The target was an SRPBCC family protein from Rhodobacterales, possibly a single domain of it, with the sequence: MEISGSQDIEAPIDFVFDEITDFDGFTRQALRRGVEVARLDDLQGPVEGMAWKTAFDFRGKRRKMRIQLTQCSRPNFLSAQSRMPGMETEFDAELVALSRTRTRLAIRFELKPQSLAARLLVQSLKLARGNLKKRLGKRLANFVKQTEERYNSAI

The starting design was a 68-residue minibinder with the sequence: SEEEDIKKGLEVYLSFVKGVKKTKSKEKKKQLVELYIKFMLNVEKATNDEEFYEAYRAFFKGLRKIVS

The two are predicted to dock like this:
């Protein structure tokens, strides 16, 4: 199952790339929400091979997931793969400079269910696709708003 | 078969969504969510079609009790 979204951001591409690769910031947000996050490597900066181990509550059970940054090509592209029992996920983020101060962000998730339970989950997400896209769009719009606010405060 | 199990799992999901939409009780909505979570956990544990079908039947038995 594939889910995607795109937004234009009124900020330069290098600023936007720094925002989407602020993994320490994303980690702090996750920790505040009760998600356990630990680095699996000692690599510096946003580079391919960075990996995390996470744990969170989902559907009555503590879930564990490994996330690995599989590509990081500044300022245009990053990808990550996650693995949990019965499910693999791919994430891509692509940036295109529309101008010196405007960037297009396109994100893509691919859900690859491997177990019966994961296939049922994905089938239920397909039936609720409209609500899922709405929630993703809202989260993406909030990210865009925060990014533009930070850029404007930095200039 | 796996295809038949998927069809029955979708039936469970759709019945769960319908039950939540039709009930006004916050307590009954919570019970429906817990019932659906239990179904999904039982599907995760299931090693064959018989165990899957047992989870399927237990869900509908619980559903009838909550929405009756």

The site centred on a helical stretch of the target, where the nonpolar L116, A117, L120 and L127 lay among R119, Q123 and S124. Nearby, the target presented a basic patch made of R59, in a loop, and K61 and R63, in a strand. The binder met this surface mainly through E2, D5, I6, L10, Y13 and L14 of its first helix and I37, M40, L41, V43 and E44 of its second, with F52 contributing from the third.

All the structures and binding effects described here came from computation, and none was measured. Each trial was made on, and compared with, the parent sequence, meaning the best design up to that point.

Trial 1 introduced V33→N in the binder's second helix, and the modelled interface improved. Neither the valine nor the polar asparagine made a steady contact with the target. Elsewhere, binder M40 came to rest against target L120, while binder V43 lost touch with L120 and binder L14 with target L127. These shifts did not clearly explain the gain, which was presumably indirect. N33 became part of the parent sequence.

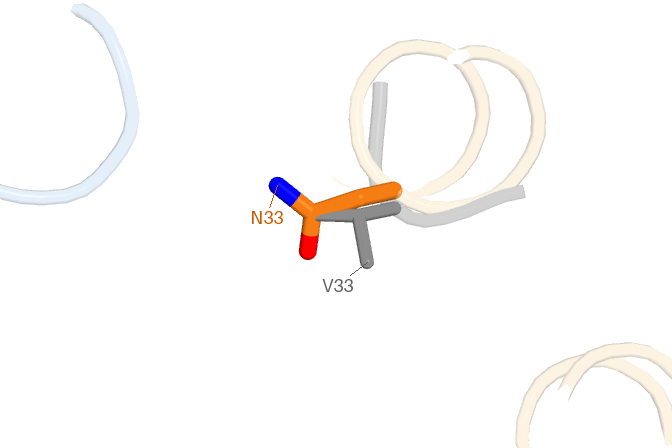
V33→N, with no target residue near enough to draw; in the close-ups, the old side chain is gray, the new one orange and any target residues blue. Only one of the repeated predictions is pictured each time, with dashes for its possible hydrogen bonds; some don't hold up in repeat predictions, and the text doesn't count them.

In trial 2, E3→D in the first helix left computed binding about the same. The glutamate had no lasting contact with the target. Aspartate, which carries the same charge on a shorter side chain, only grazed target R119, and binder L14 regained its contact with target L127. Neither change made an appreciable difference, and E3 was kept.

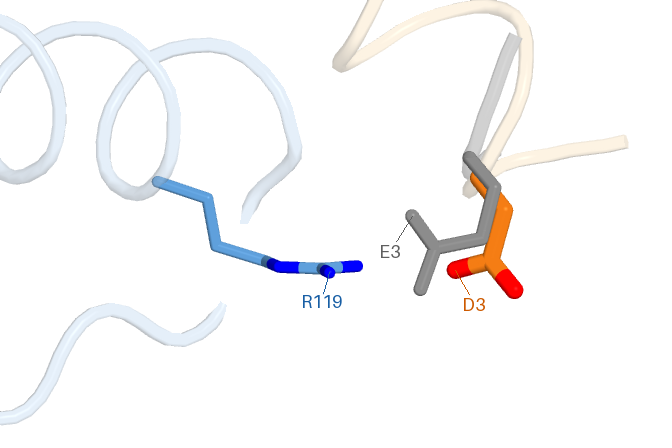
E3→D, shown with target R119.

Trial 3 tested E44→W in the second helix, and the variant fell far behind in the prediction. The glutamate had formed salt bridges with target K61 and R63. Tryptophan removed the negative charge and put a bulky ring in its place, and the variant could not be positioned on the target with confidence. Lost charge pairing was a likely cause, although this substitution could not separate charge from size. The parent sequence retained E44.

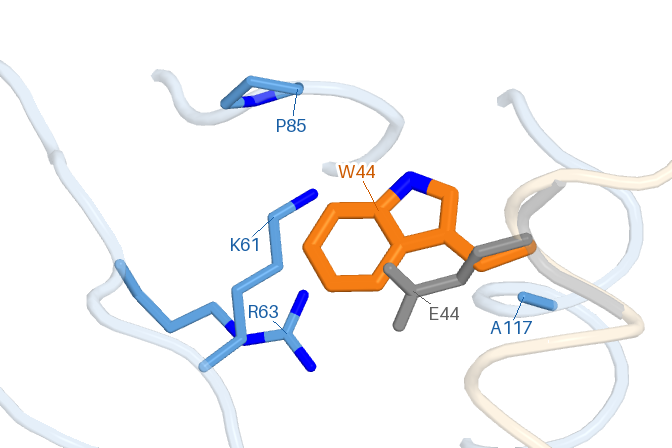
E44→W, with the variant laid onto the earlier design's pose beside target K61, R63, P85 and A117.

With I37→M, also in the second helix, trial 4 underperformed in silico. Isoleucine had lain against target R59, whose side chain offers a nonpolar stem beneath its charged tip. Methionine did the same, and binder L14 again reached target L127, so the contacts did not account for the decline. Possibly the compact, branched isoleucine fitted better than a flexible chain. I37 stayed.

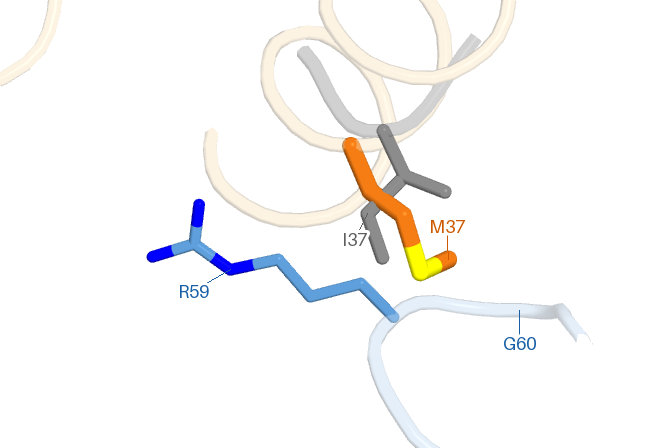
I37→M, shown with target R59 and G60.

Trial 5 placed Y13→H in the first helix, and computed binding went down. Tyrosine had spanned target S124 and L127, whereas histidine touched only S124. Binder M40 also lost its contacts with target A117 and L120. The smaller, more polar ring was probably a poorer cover for the leucine, and the change at M40 suggested that the fit had loosened farther away as well. The substitution was discarded.

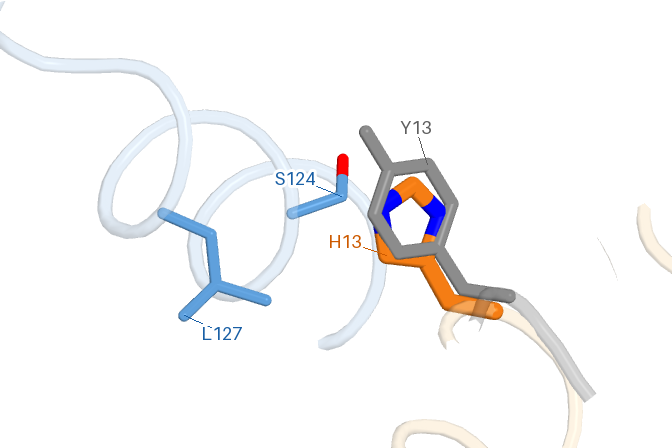
Y13→H, shown with target S124 and L127.

Trial 6 made A46→V in the loop after the second helix, and this variant came out ahead in the prediction. Alanine had made no steady contact, while the larger valine just reached target L116. Binder E2 also gained a contact with L116, binder E44 with target A117, and binder L14 with target L127. Because the valine's own contact was so light, the benefit may have come from a better seating of the binder as a whole. V46 was carried forward alongside N33.

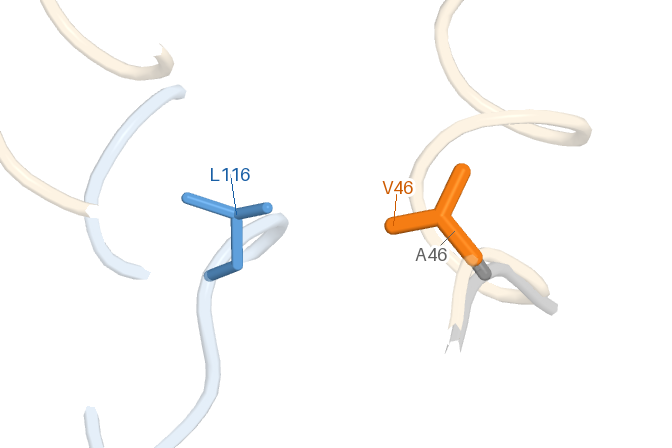
A46→V, shown with target L116.

In trial 7, V43→A in the second helix made the modelled interface deteriorate. Valine had sat against target L116 and A117, but alanine only skimmed A117 and L120. Binder E2 lost its contact with L116 too, and although binder F52 picked up one with L120, this evidently did not compensate. Removing the valine's methyl groups probably left the nonpolar patch less well filled. V43 remained in place.

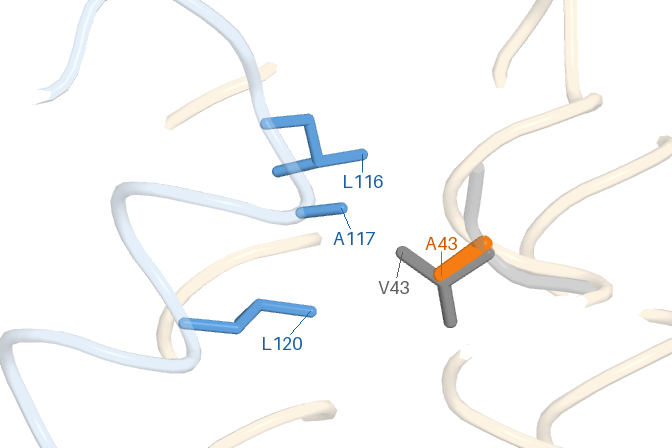
V43→A, shown with target L116, A117 and L120.

Trial 8 put L63→Y into the third helix, with no appreciable effect on computed binding. Neither residue engaged the target steadily, so the added ring and hydroxyl group had no evident partner across the interface. The parent sequence was unchanged.

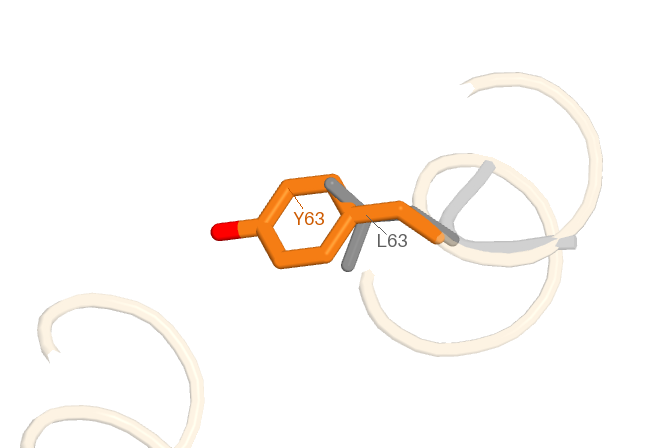
L63→Y, with no target residue close enough to be drawn.

Trial 9 reversed a charge in the third helix with E54→K, and the variant came out roughly level with the parent sequence. Neither side chain had a regular partner on the target. Making the binder more positive might seem unfavorable near a basic patch, but at a position outside the interface it apparently mattered little. E54 was retained.

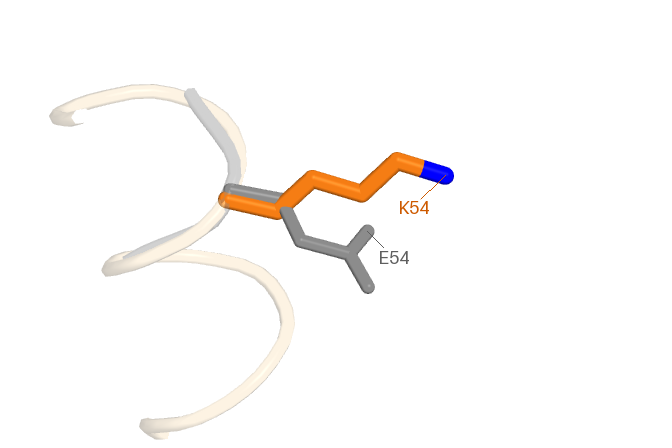
E54→K, with no target residue within drawing range.

Trial 10 repeated E3→D, now in the parent sequence containing V46, and the prediction was essentially unmoved. This time the aspartate formed a salt bridge with target R119, where the glutamate had made no steady contact. The arginine was already paired with binder E2, which may have left little for another acid to add. A new salt bridge in a model was thus no guarantee of a better result, and E3 stayed.

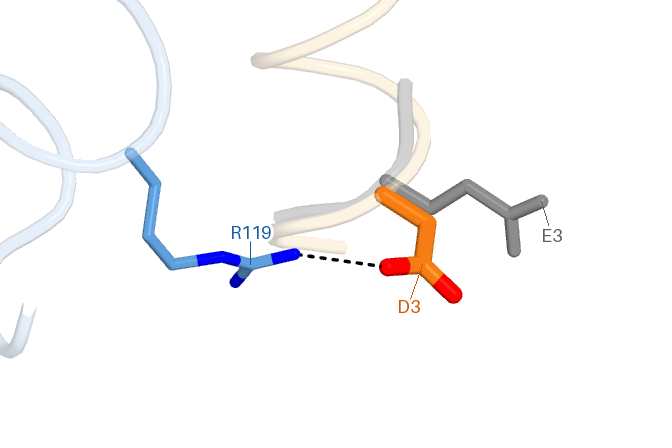
E3→D in the parent sequence containing V46, shown with target R119.

In trial 11, L14→I in the first helix performed about as well in silico as the parent sequence. Both isomers leaned on target L127. They have the same size and similar hydrophobicity, and this contact seemed indifferent to where the side chain branched. L14 was kept.

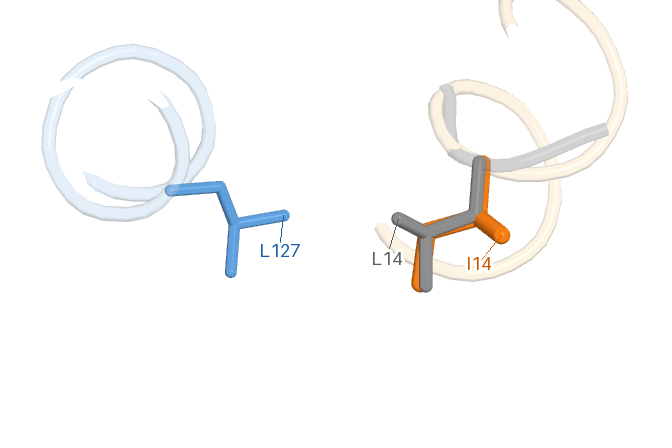
L14→I, shown with target L127.

Trial 12 introduced F39→Y in the second helix, and computed binding went down sharply. In the parent sequence, the phenylalanine lay against target L120. With tyrosine, no reliable arrangement of the complex emerged. The residues differ only by a hydroxyl group, which is costly to bury without a hydrogen-bonding partner. It may have disturbed either the contact with L120 or the packing of the binder's own helices. The substitution was dropped.

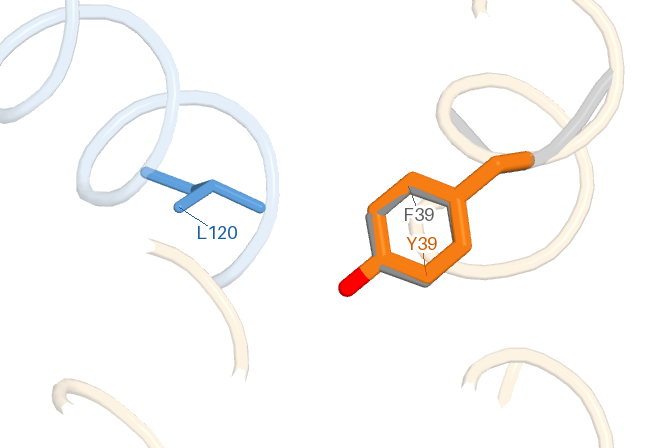
F39→Y, with the variant laid onto the earlier design's pose beside target L120.

Trial 13 made E44→Q in the second helix, a substitution expected to hurt binding severely. The glutamate had paired with target K61 and R63 while resting on A117, and the glutamine variant could not be placed with any certainty. Glutamine has nearly the same size and shape as glutamate but is neutral. Together with the tryptophan result, this pointed to the negative charge as a requirement, since bulk could not be blamed here. E44 was preserved.

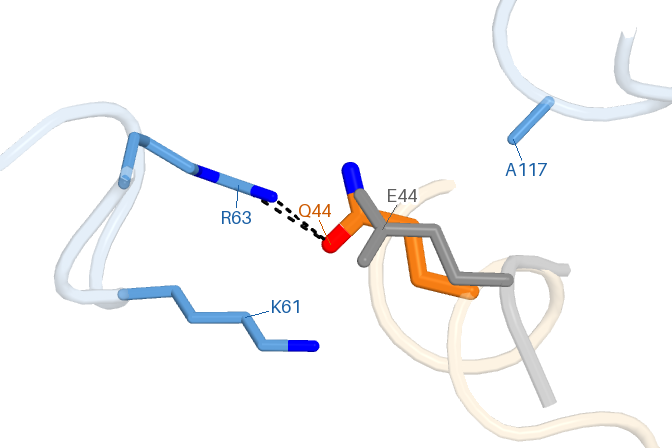
E44→Q, shown with target K61, R63 and A117.

Trial 14 combined D5→E in the first helix with E44→D in the second, and the modelled interface deteriorated greatly. At binder position 5, glutamate lay against target L116 as aspartate had. At position 44, the shorter acid kept the salt bridge to target K61 and the contact with A117 but lost the bridge to R63. Binder E2 also ceased to pack against target L116 and R119. The shorter reach at position 44 was a plausible cause, but this trial alone could not apportion the loss. Neither substitution was kept.

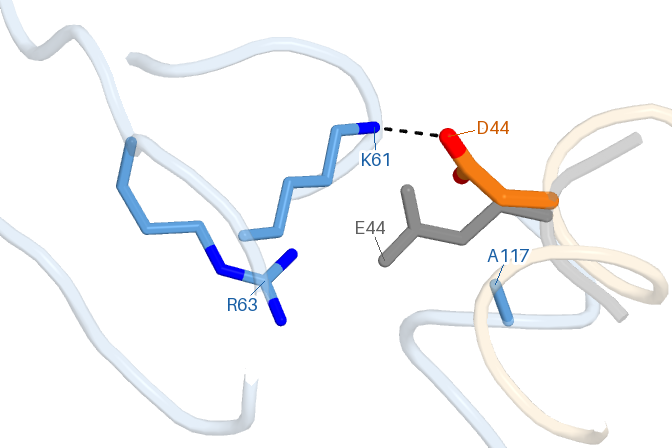
E44→D from the paired substitution, shown with target K61, R63 and A117.

Trial 15 paired I37→T with F39→K, both in the second helix, and the variant underperformed by a wide margin in silico. The isoleucine had contacted target R59 and the phenylalanine target L120, but the variant's position on the target was too uncertain to assign new contacts. Threonine offered less nonpolar surface, and lysine put a charge where a ring had met a leucine. Both positions had already proved sensitive, so either substitution or both could have been responsible. The pair was discarded.

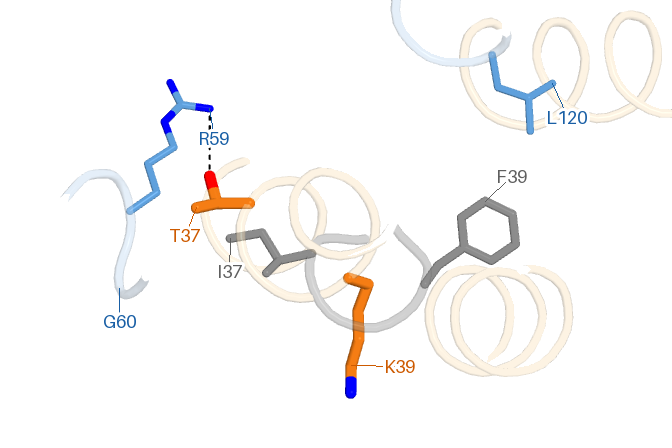
I37→T and F39→K, shown with target R59, G60 and L120.

Trial 16 tested E44→D alone in the second helix, and computed binding fell steeply. In place of the glutamate's salt bridges, aspartate made only glancing contact with target K61, R63, S115 and A117, and binder E2 lost touch with target L116. This substitution was therefore sufficient for a large predicted loss without D5→E. Aspartate keeps the charge but is shorter by a methylene group, so the position appeared to need reach as well as charge. E44 was again retained.

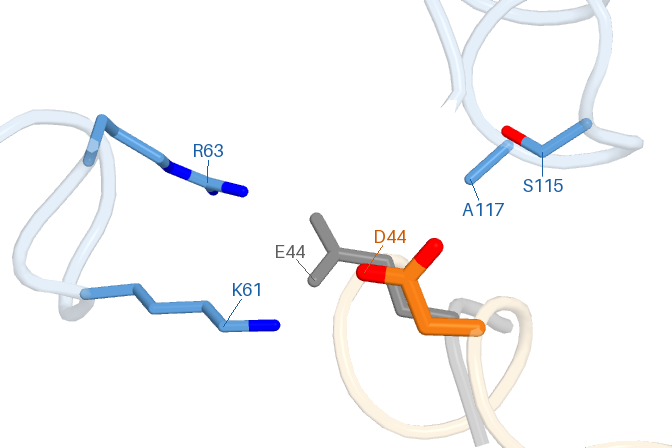
E44→D alone, shown with target K61, R63, S115 and A117.

Trial 17 combined D5→L in the first helix with Y56→K in the third, and the variant outperformed the parent sequence in silico. Leucine took over the aspartate's contact with target L116, giving that nonpolar residue a nonpolar partner in place of a charged one. Binder position 56 made no steady contact as either tyrosine or lysine, and binder I6 exchanged its contact with target L120 for one with Q123. The better match to L116 was an appealing explanation, but neither substitution was tested alone, so the gain belonged to the pair. Both were carried forward.

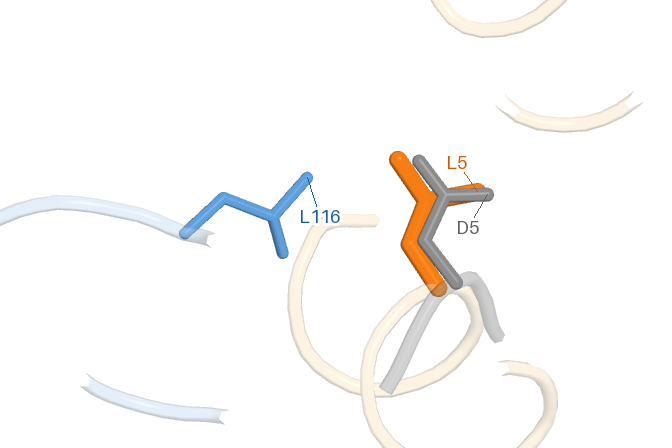
D5→L, shown with target L116.

The best design overall contained D5→L, V33→N, A46→V and Y56→K. It came out far ahead of the starting design in the prediction, and its interface was modelled with confidence. Its sequence was: SEEELIKKGLEVYLSFVKGVKKTKSKEKKKQLNELYIKFMLNVEKVTNDEEFYEAKRAFFKGLRKIVS

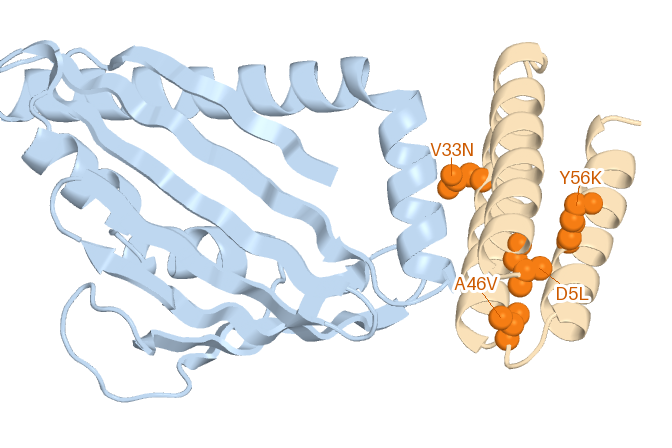
The whole final complex, with the target in pale blue, the binder in pale orange and the side chains that differ from the start as orange spheres.

For this target, the predictions favored a binder that covered the helical stretch with nonpolar side chains and reached the basic strand with a well-placed acid. That acid was the glutamate at binder position 44, long enough to pair with target K61 and R63. Shorter, neutral and bulky replacements were all expected to hurt badly. Against target L116, A117 and L120, the preferred residues were phenylalanine at binder position 39 and valine at 43, supported by L5, I6, L10 and M40, with valine at 46 on the margin. Tyrosine at 13 suited target S124 and L127, leucine or isoleucine served at 14, and isoleucine was preferred at 37 against target R59. Binder E2 supplied a salt bridge to target R119, and binder L41 lay against target K61, though neither was varied.

The changes to avoid, according to the predictions, were replacing E44, adding polarity at position 39, shrinking the side chains at 13 or 43, and exchanging I37 for methionine. The substitutions tried at binder positions 3, 54 and 63 made little difference, but the gain from N33 showed that a residue need not touch the target to influence computed binding.